Mutations in a minibinder for a YchJ family protein

The target was the YchJ family metal-binding protein from Thermithiobacillus.

Target sequence: MNATADSPSALFRARFAAFKAGDTDFIWRTYSRGNAFYREYPNPADFRADYGAMLVKGVAVEEILEAREPARFAAARALLPDPDEPAEARGLLVYALVYQVGWHKEYHHELGLFLRQAGHWGFHSSVSTPTRRYRPGTPLKPVVFGGLRFGGAA

Starting binder, 90 residues: MKIERKELEDGSVDVDIEVKDIKEPTDEIKDEAIKASLETEKELREEGYKDADITIHYDPIDADGKPTLFGYFDTFLDFRKRFRRLRREQ

Here is the predicted structure of the unmutated complex.
């Protein structure tokens, strides 16, 4: 149960802090119920063993909630894997991540789907758009997913 | 696949591996990119570098030249599993 997060943005920030700290128990606990992740890692000790020395850098760009923007939310949600998983509420978050192992990195700009289930937010799935190079200290530019613009003036 | 190197003032190297002109980053393409990253590390260590930053960028486009989406249930899991497997095979 991830009782400390009360929005998709709050959960993203908490998971980001957990990635930085290597708090694999928190990461493991905060996937959505029934997530395919748990088929890969039904035992949190196996996830902890596989996590290793991995650095994650990330920043949230924009949160979209169904109740606020139902038409835009519906169009964006249709882009995600498994978009119709039952939930009390759904949230979309646009964010950028960098994954690093040793000298090796990948950049990702993602639209992520978060679900509230049994009163708690969890990470469900994501889709990536092609990334632009990112250097520390540069502003994040608006991103496009399936013709939908996020994170800036149109 | 285009690989660009830039030596920094502190003697380390930035490498950018650009994966362009693809419809999507298939498993085969992602394997090749990570293999290129691992080979780059090997080359840099043989050249005597003590530190480097080797970054993979996927830039798929559709038939109209517009950026396309590529989907994961979890990009963290995909990257970590692929990297671990290919490192082991090296």
């Amino acid at each position: 149960m991830n009782a400390t997060a009360d929005s998709p943005s709050a959960l993203f920030r908490a998971r980001f802090a957990a990635f930085k700290a290597g708090d694999t128990d928190f990461i493991w606990r905060t996937y959505s119920r029934g997530n395919a992740f748990y088929r890969e890692y039904p035992n949190p000790a196996d996830f902890r063993a596989d996590y290793g020395a991995m650095l994650v850098k990330g920043v949230a760009v924009e949160e979209i909630l169904e109740a606020r923007e139902p038409a835009r939310f519906a169009a964006a949600r249709a882009l995600l894997p498994d978009p119709d998983e039952p939930a009390e509420a759904r949230g979309l978050l646009v964010y950028a991540l960098v994954y690093q192992v040793g000298w090796h990195k990948e950049y990702h700009h993602e639209l992520g789907l978060f679900l509230r289930q049994a009163g708690h937010w969890g990470f469900h799935s994501s889709v990536s758009t092609p990334t632009r190079r990112y250097r520390p200290g540069t502003p994040l530019k608006p991103v496009v997913f399936g013709g939908l613009r996020f994170g800036g003036a149109a | 696949m285009k690989i660009e190197r830039k030596e920094l003032e502190d003697g380390s190297v930035d490498v950018d591996i650009e994966v362009k002109d693809i419809k999507e980053p298939t498993d085969e393409i992602k394997d090749e990119a990570i293999k290129a990253s691992l080979e780059t590390e090997k080359e840099l260590r043989e050249e005597g570098y003590k530190d480097a930053d080797i970054t993979i960028h996927y830039d798929p486009i559709d038939a109209d030249g517009k950026p396309t989406l590529f989907g994961y249930f979890d990009t963290f899991l995909d990257f970590r599993k692929r990297f671990r497997r290919l490192r082991r095979e090296q």

None of these binders was made or assayed, and all structures and binding effects are computed predictions.

With F73V swapped in, the binder was predicted to bind like the reference (the best design so far, here the starting one). In a binder loop, F73 had rested against the target's P81, whereas valine only grazed N35, A36, F37 and F123. The ring's contact appeared dispensable, and the reference was kept.

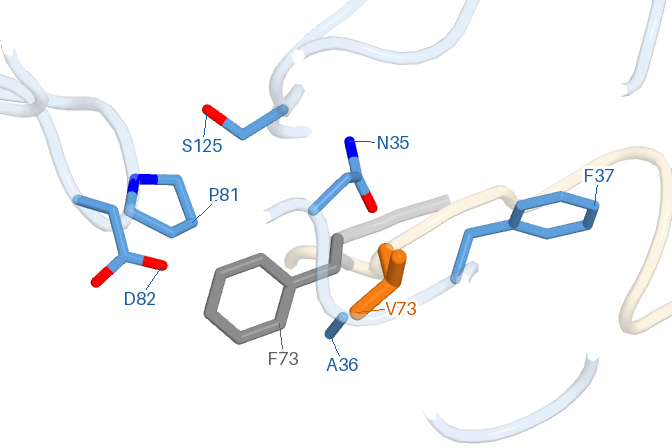
F73V (old side chain gray, new orange) near target residues N35, A36, F37 and P81 (blue). Each close-up shows one of several predicted models, with close polar atoms joined by dashes; the discussion ignores those that don't recur across predictions.

The binder with G71K matched the reference in predicted binding. Glycine in this loop had brushed the target's S126 and V127, and lysine lay against V127. The longer side chain fitted but earned no place in the design.

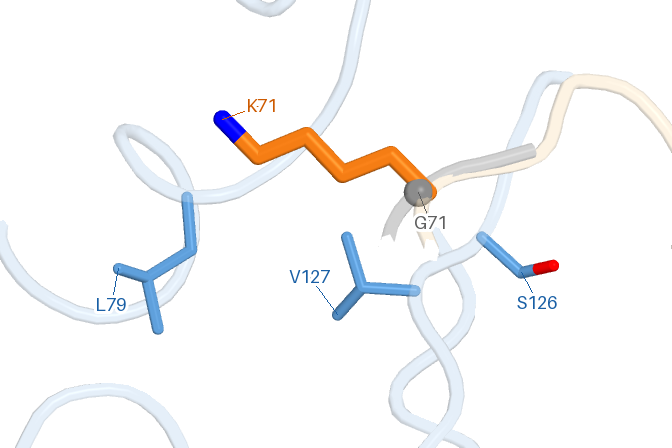
G71K with target residues L79, S126 and V127.

The computed affinity of the E4A mutant came out even with the reference. Neither residue, in the binder's first strand, made lasting contact with the target, which probably explains the indifference. E4 stayed.

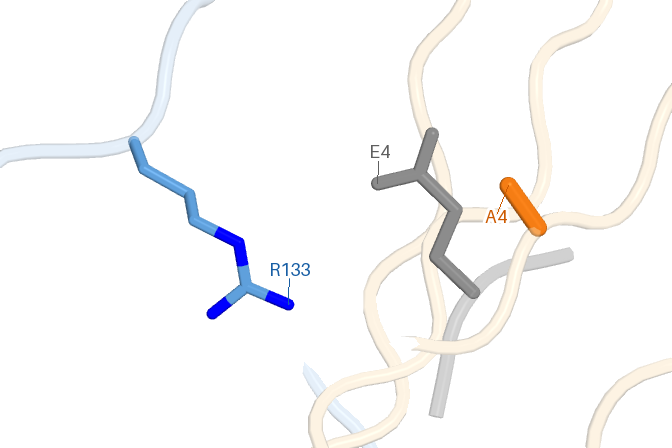
E4A with target residue R133.

Compared with the reference, the A52I mutant was expected to bind about equally. Isoleucine, in the binder's third strand, met the target's W103 as alanine had, but the binder's L44 and I54 lost touch with that ring. The added bulk may merely have replaced existing packing, and it was not retained.

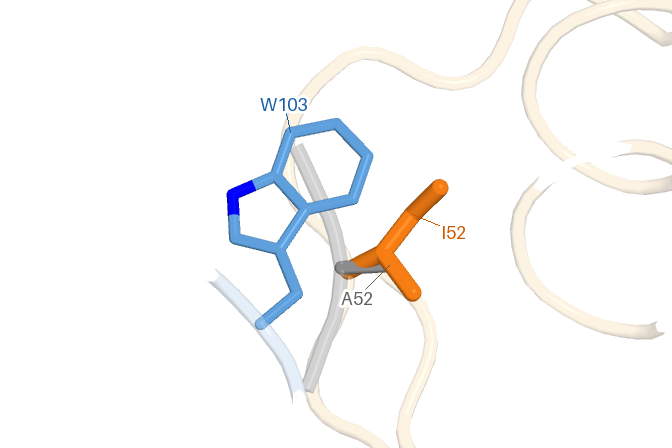
A52I with target residue W103.

Modelling D74G suggested unchanged binding. Aspartate, just before the binder's second helix, had hydrogen-bonded to the target's Y31. Glycine kept no regular contact, and the neighbouring T75 lost its hydrogen bond to the target's Y99. These bonds seemed to add little net strength, though D74 was kept.

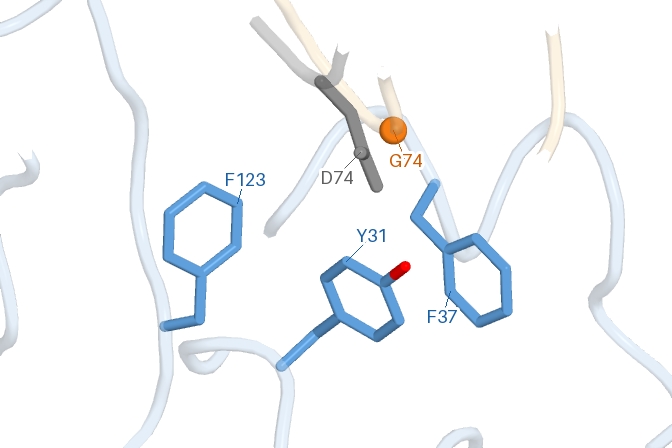
D74G with target residues Y31, F37 and F123.

Swapping in D16L left predicted binding where it was. In the binder's second strand, leucine still lay against the target's R133 but could not form aspartate's salt bridge. Exposed ion pairs often gain little over contact with water, which may apply here. The reference stood.

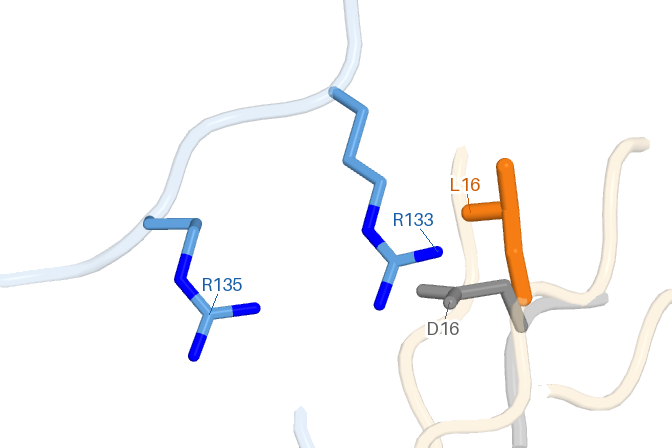
D16L with target residues R133 and R135.

The binder with K81V was predicted to underperform the reference by a wide margin. Lysine, in the second helix, had formed a salt bridge with the target's E40, while valine made no lasting contact. The binder shifted on the target, losing contacts with its W103, K105 and P130. This ion pair may have held the helix in position, although valine also suits helices poorly. The mutation was discarded.

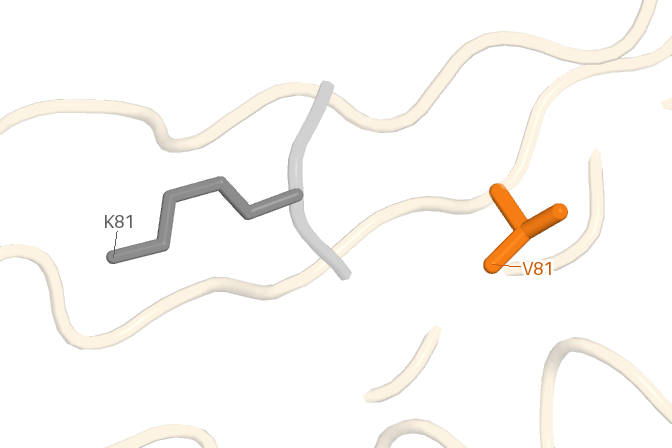
K81V, with the old binder overlaid on the new pose and no target residue near enough to draw.

The modelled affinity of the E18G mutant came out level with the reference. This second-strand position had no persistent target contact with either residue, so there was apparently little to lose. E18 remained.

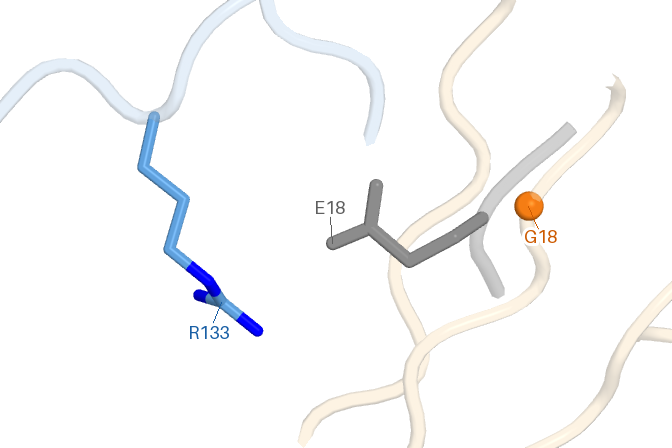
E18G with target residue R133.

Against the reference, the R80F mutant was predicted to bind more tightly. Arginine, in the second helix, had hydrogen-bonded to the backbone of the target's D50 and Y51 and leaned on Y51 and M54. Phenylalanine gave up those bonds and lay against all three residues. A ring probably suited this largely aromatic and nonpolar patch better than a charged group that is costly to strip of water. Although the binder's T75 also lost hydrogen bonds to the target's Y99 and E110, the mutant became the reference.

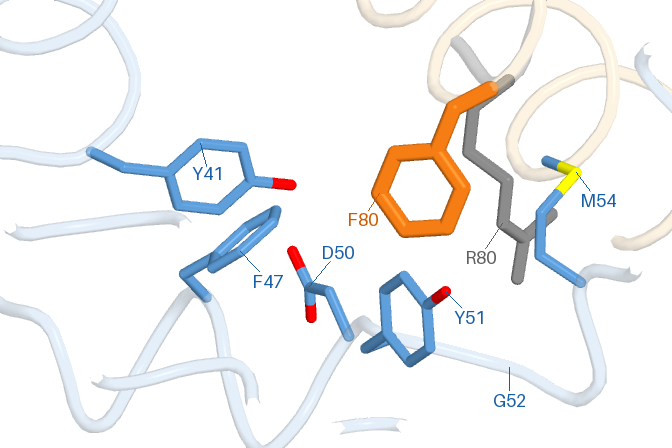
R80F with target residues Y41, F47, D50, Y51 and M54.

Calculations on L69N suggested no change in binding from this new reference. In this comparison, the loop leucine touched the target's T129, while asparagine reached V127 and F145 and hydrogen-bonded to the backbone of G146. The binder's T75 also regained its two hydrogen bonds. A polar residue of similar size could apparently serve, but it was not adopted.

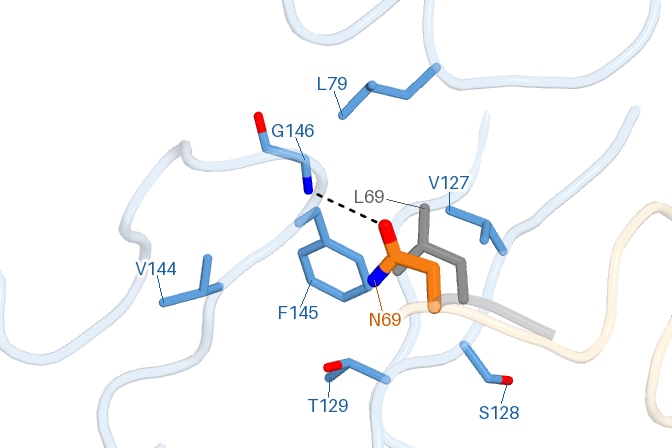
L69N with target residues V127, T129, F145 and G146.

With D53E swapped in, the binder was expected to bind just as the reference did. Aspartate, in the third strand, had formed salt bridges with the target's K105 and R133. Glutamate kept only the K105 pairing, again suggesting that a bridge to R133 was optional. D53 stayed.

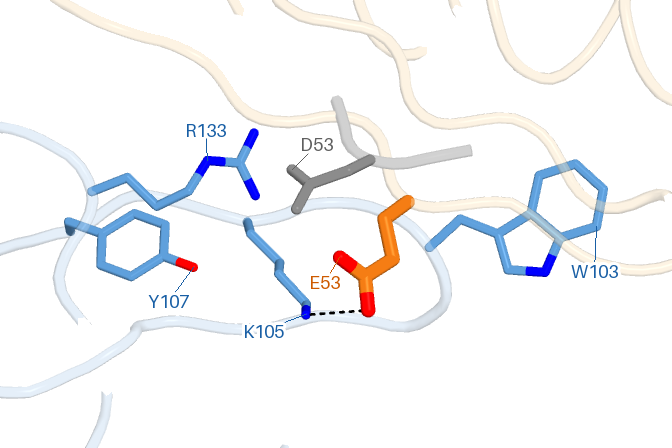
D53E with target residues K105, Y107 and R133.

The binder with G71P equalled the reference in predicted affinity. Glycine made no regular contact in this model, whereas proline touched the target's P81, and other contacts were traded around it. The loop seemed to tolerate proline's rigidity without benefiting, so the reference was unchanged.

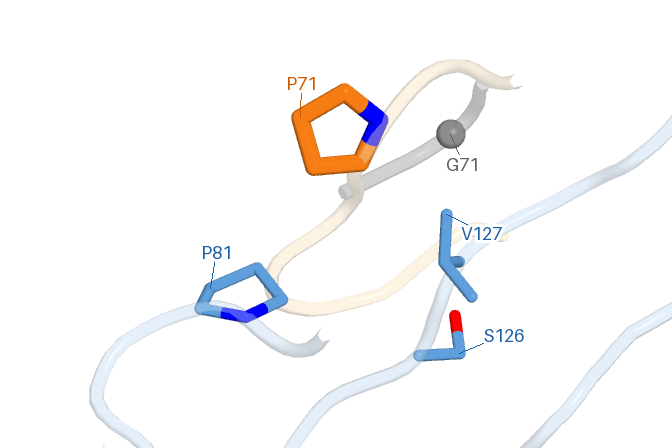
G71P with target residues P81, S126 and V127, the old binder overlaid on the new pose.

The predicted affinity of the F70M mutant came out even with the reference. Phenylalanine in the binder's loop had covered the target's T129 and P130. Methionine touched H108 and P130, and its backbone hydrogen-bonded to that of S128. A flexible nonpolar chain seemed an adequate substitute, but F70 was kept.

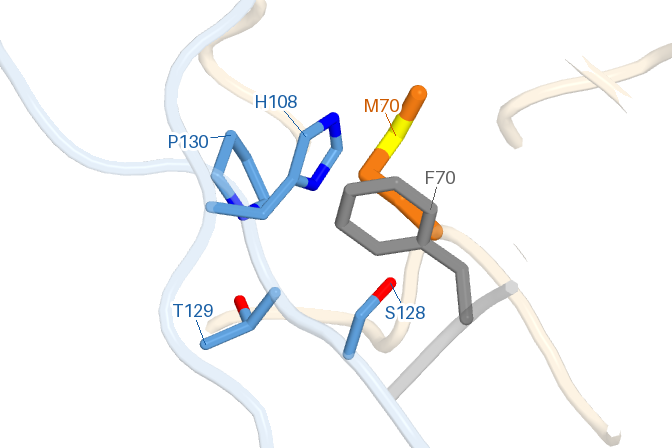
F70M with target residues H108, S128, T129 and P130.

Relative to the reference, the Y72F mutant was predicted to bind more weakly. The loop tyrosine had lain against the target's V127, whereas phenylalanine met P81. The binder moved, and its F83 lost contact with the target's V101. The contacts did not show why the hydroxyl mattered, as no hydrogen bond from it was seen. Y72 was retained.

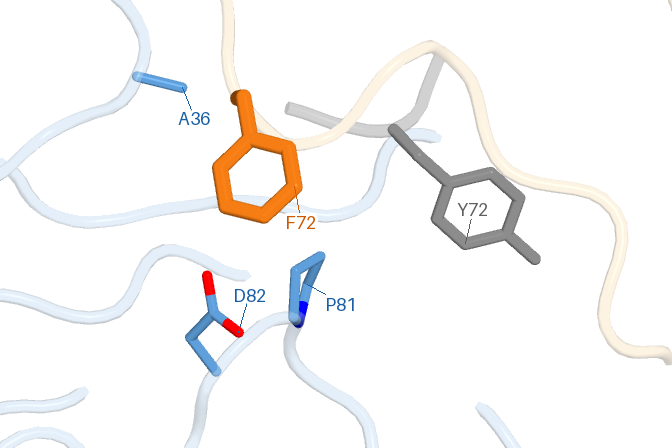
Y72F with target residues A36, P81 and D82, the old binder overlaid on the new pose.

Modelling Y49F suggested better binding. Both rings, in the loop before the binder's third strand, only skimmed the target's W103, so direct contact did not explain the gain. Elsewhere, the binder's L38 met the target's H104, I56 formed a backbone hydrogen bond with the target's Y107, and H57 settled against the same tyrosine, while two polar links to the target's R133 disappeared. The strand may have seated differently. This mutant, which also carried R80F, became the reference.

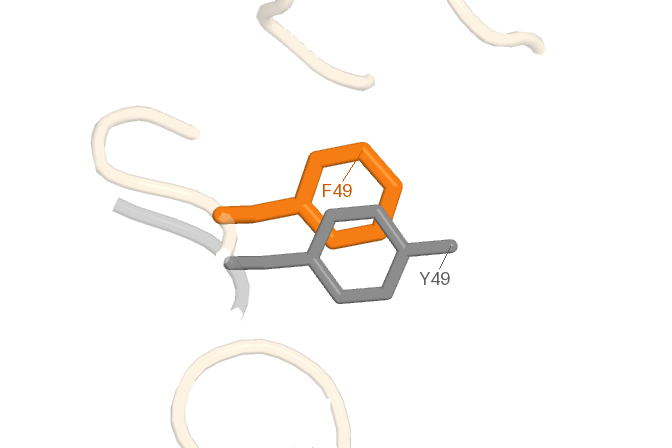
Y49F, with no target residue near enough to draw.

Swapping in S37L gave a far weaker binder in the predictions. Serine, in the first helix, had hydrogen-bonded to the target's H104. Leucine could only press against it, and the binder shifted, parting its L38 from H104 and its T55 from the target's K105. The site probably needed a small polar group, though lost bonding and added bulk could not be separated. The mutation was rejected.

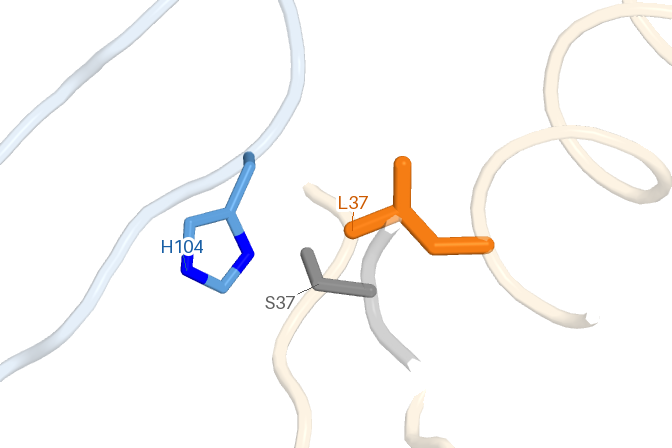
S37L with target residue H104.

The binder with F80S fell short of the reference in predicted binding. Phenylalanine now spanned the target's Y41, F47, D50, Y51 and M54, and serine reached only Y51. Together with the arginine comparison, this suggested that the patch rewarded broad nonpolar coverage. F80 stayed.

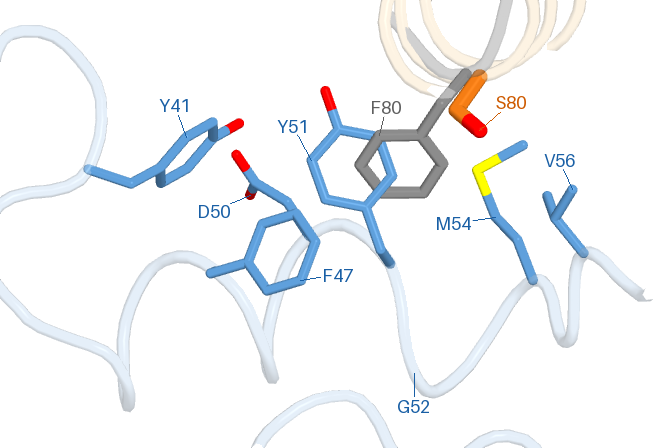
F80S with target residues Y41, F47, D50, Y51 and M54.

The computed affinity of the L69A mutant came out behind the reference. Here leucine touched the target's L79, V127, T129 and F145, while alanine merely grazed V127, S128 and T129. The binder's F70 also lost contact with T129 and P130. Since asparagine had been tolerated earlier, reach probably mattered more than nonpolar character. L69 was kept.

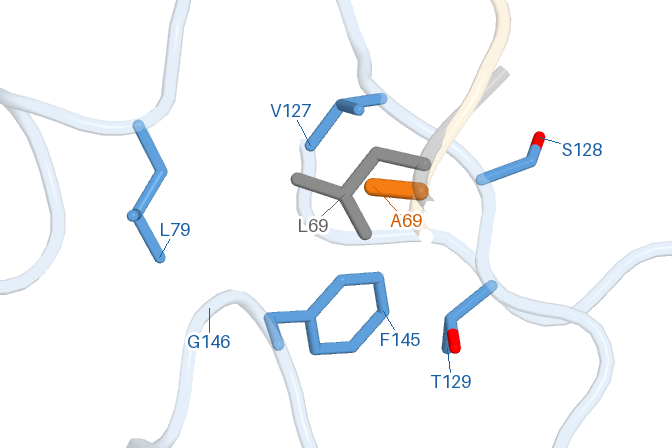
L69A with target residues L79, V127, T129 and F145.

The best design carried R80F and Y49F. It was predicted to bind far better than the starting binder, with a confidently modelled interface.

Final binder: MKIERKELEDGSVDVDIEVKDIKEPTDEIKDEAIKASLETEKELREEGFKDADITIHYDPIDADGKPTLFGYFDTFLDFFKRFRRLRREQ

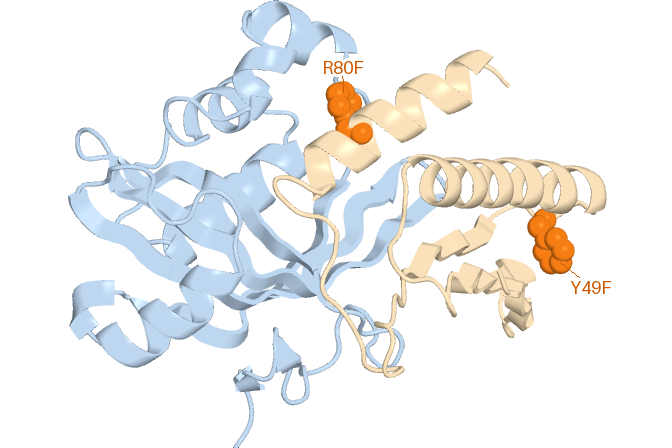
The final complex, with the target pale blue, the binder pale orange and the side chains that differ from the start as orange spheres.

For this target, the predictions favored a large aromatic residue at binder position 80, covering the target's patch around Y51 and M54, and lysine at 81 facing its E40. They also favored a small hydrogen-bonding residue at 37 beside the target's H104, and a side chain at 69 long enough to reach its V127 and F145. Tyrosine was preferred at 72 and phenylalanine at 49, for reasons the contacts left uncertain.

In the final model, the binder's I54 and I56 paired through their backbones with the target's W103, K105 and Y107, as F70 and F73 did with S128 and S126. The binder's T75, F76 and F79 gathered around the target's Y99. Positions 54, 56, 75, 76 and 79 were never mutated, so their importance rested on the structure alone.

The predictions argued most strongly against valine at 81 and leucine at 37, and also against very short side chains at 69 or 80 and removal of the hydroxyl at 72. The substitutions tried at binder positions 4, 16, 18, 52, 53, 70, 71, 73 and 74 made little predicted difference, even when they added a contact or removed a salt bridge.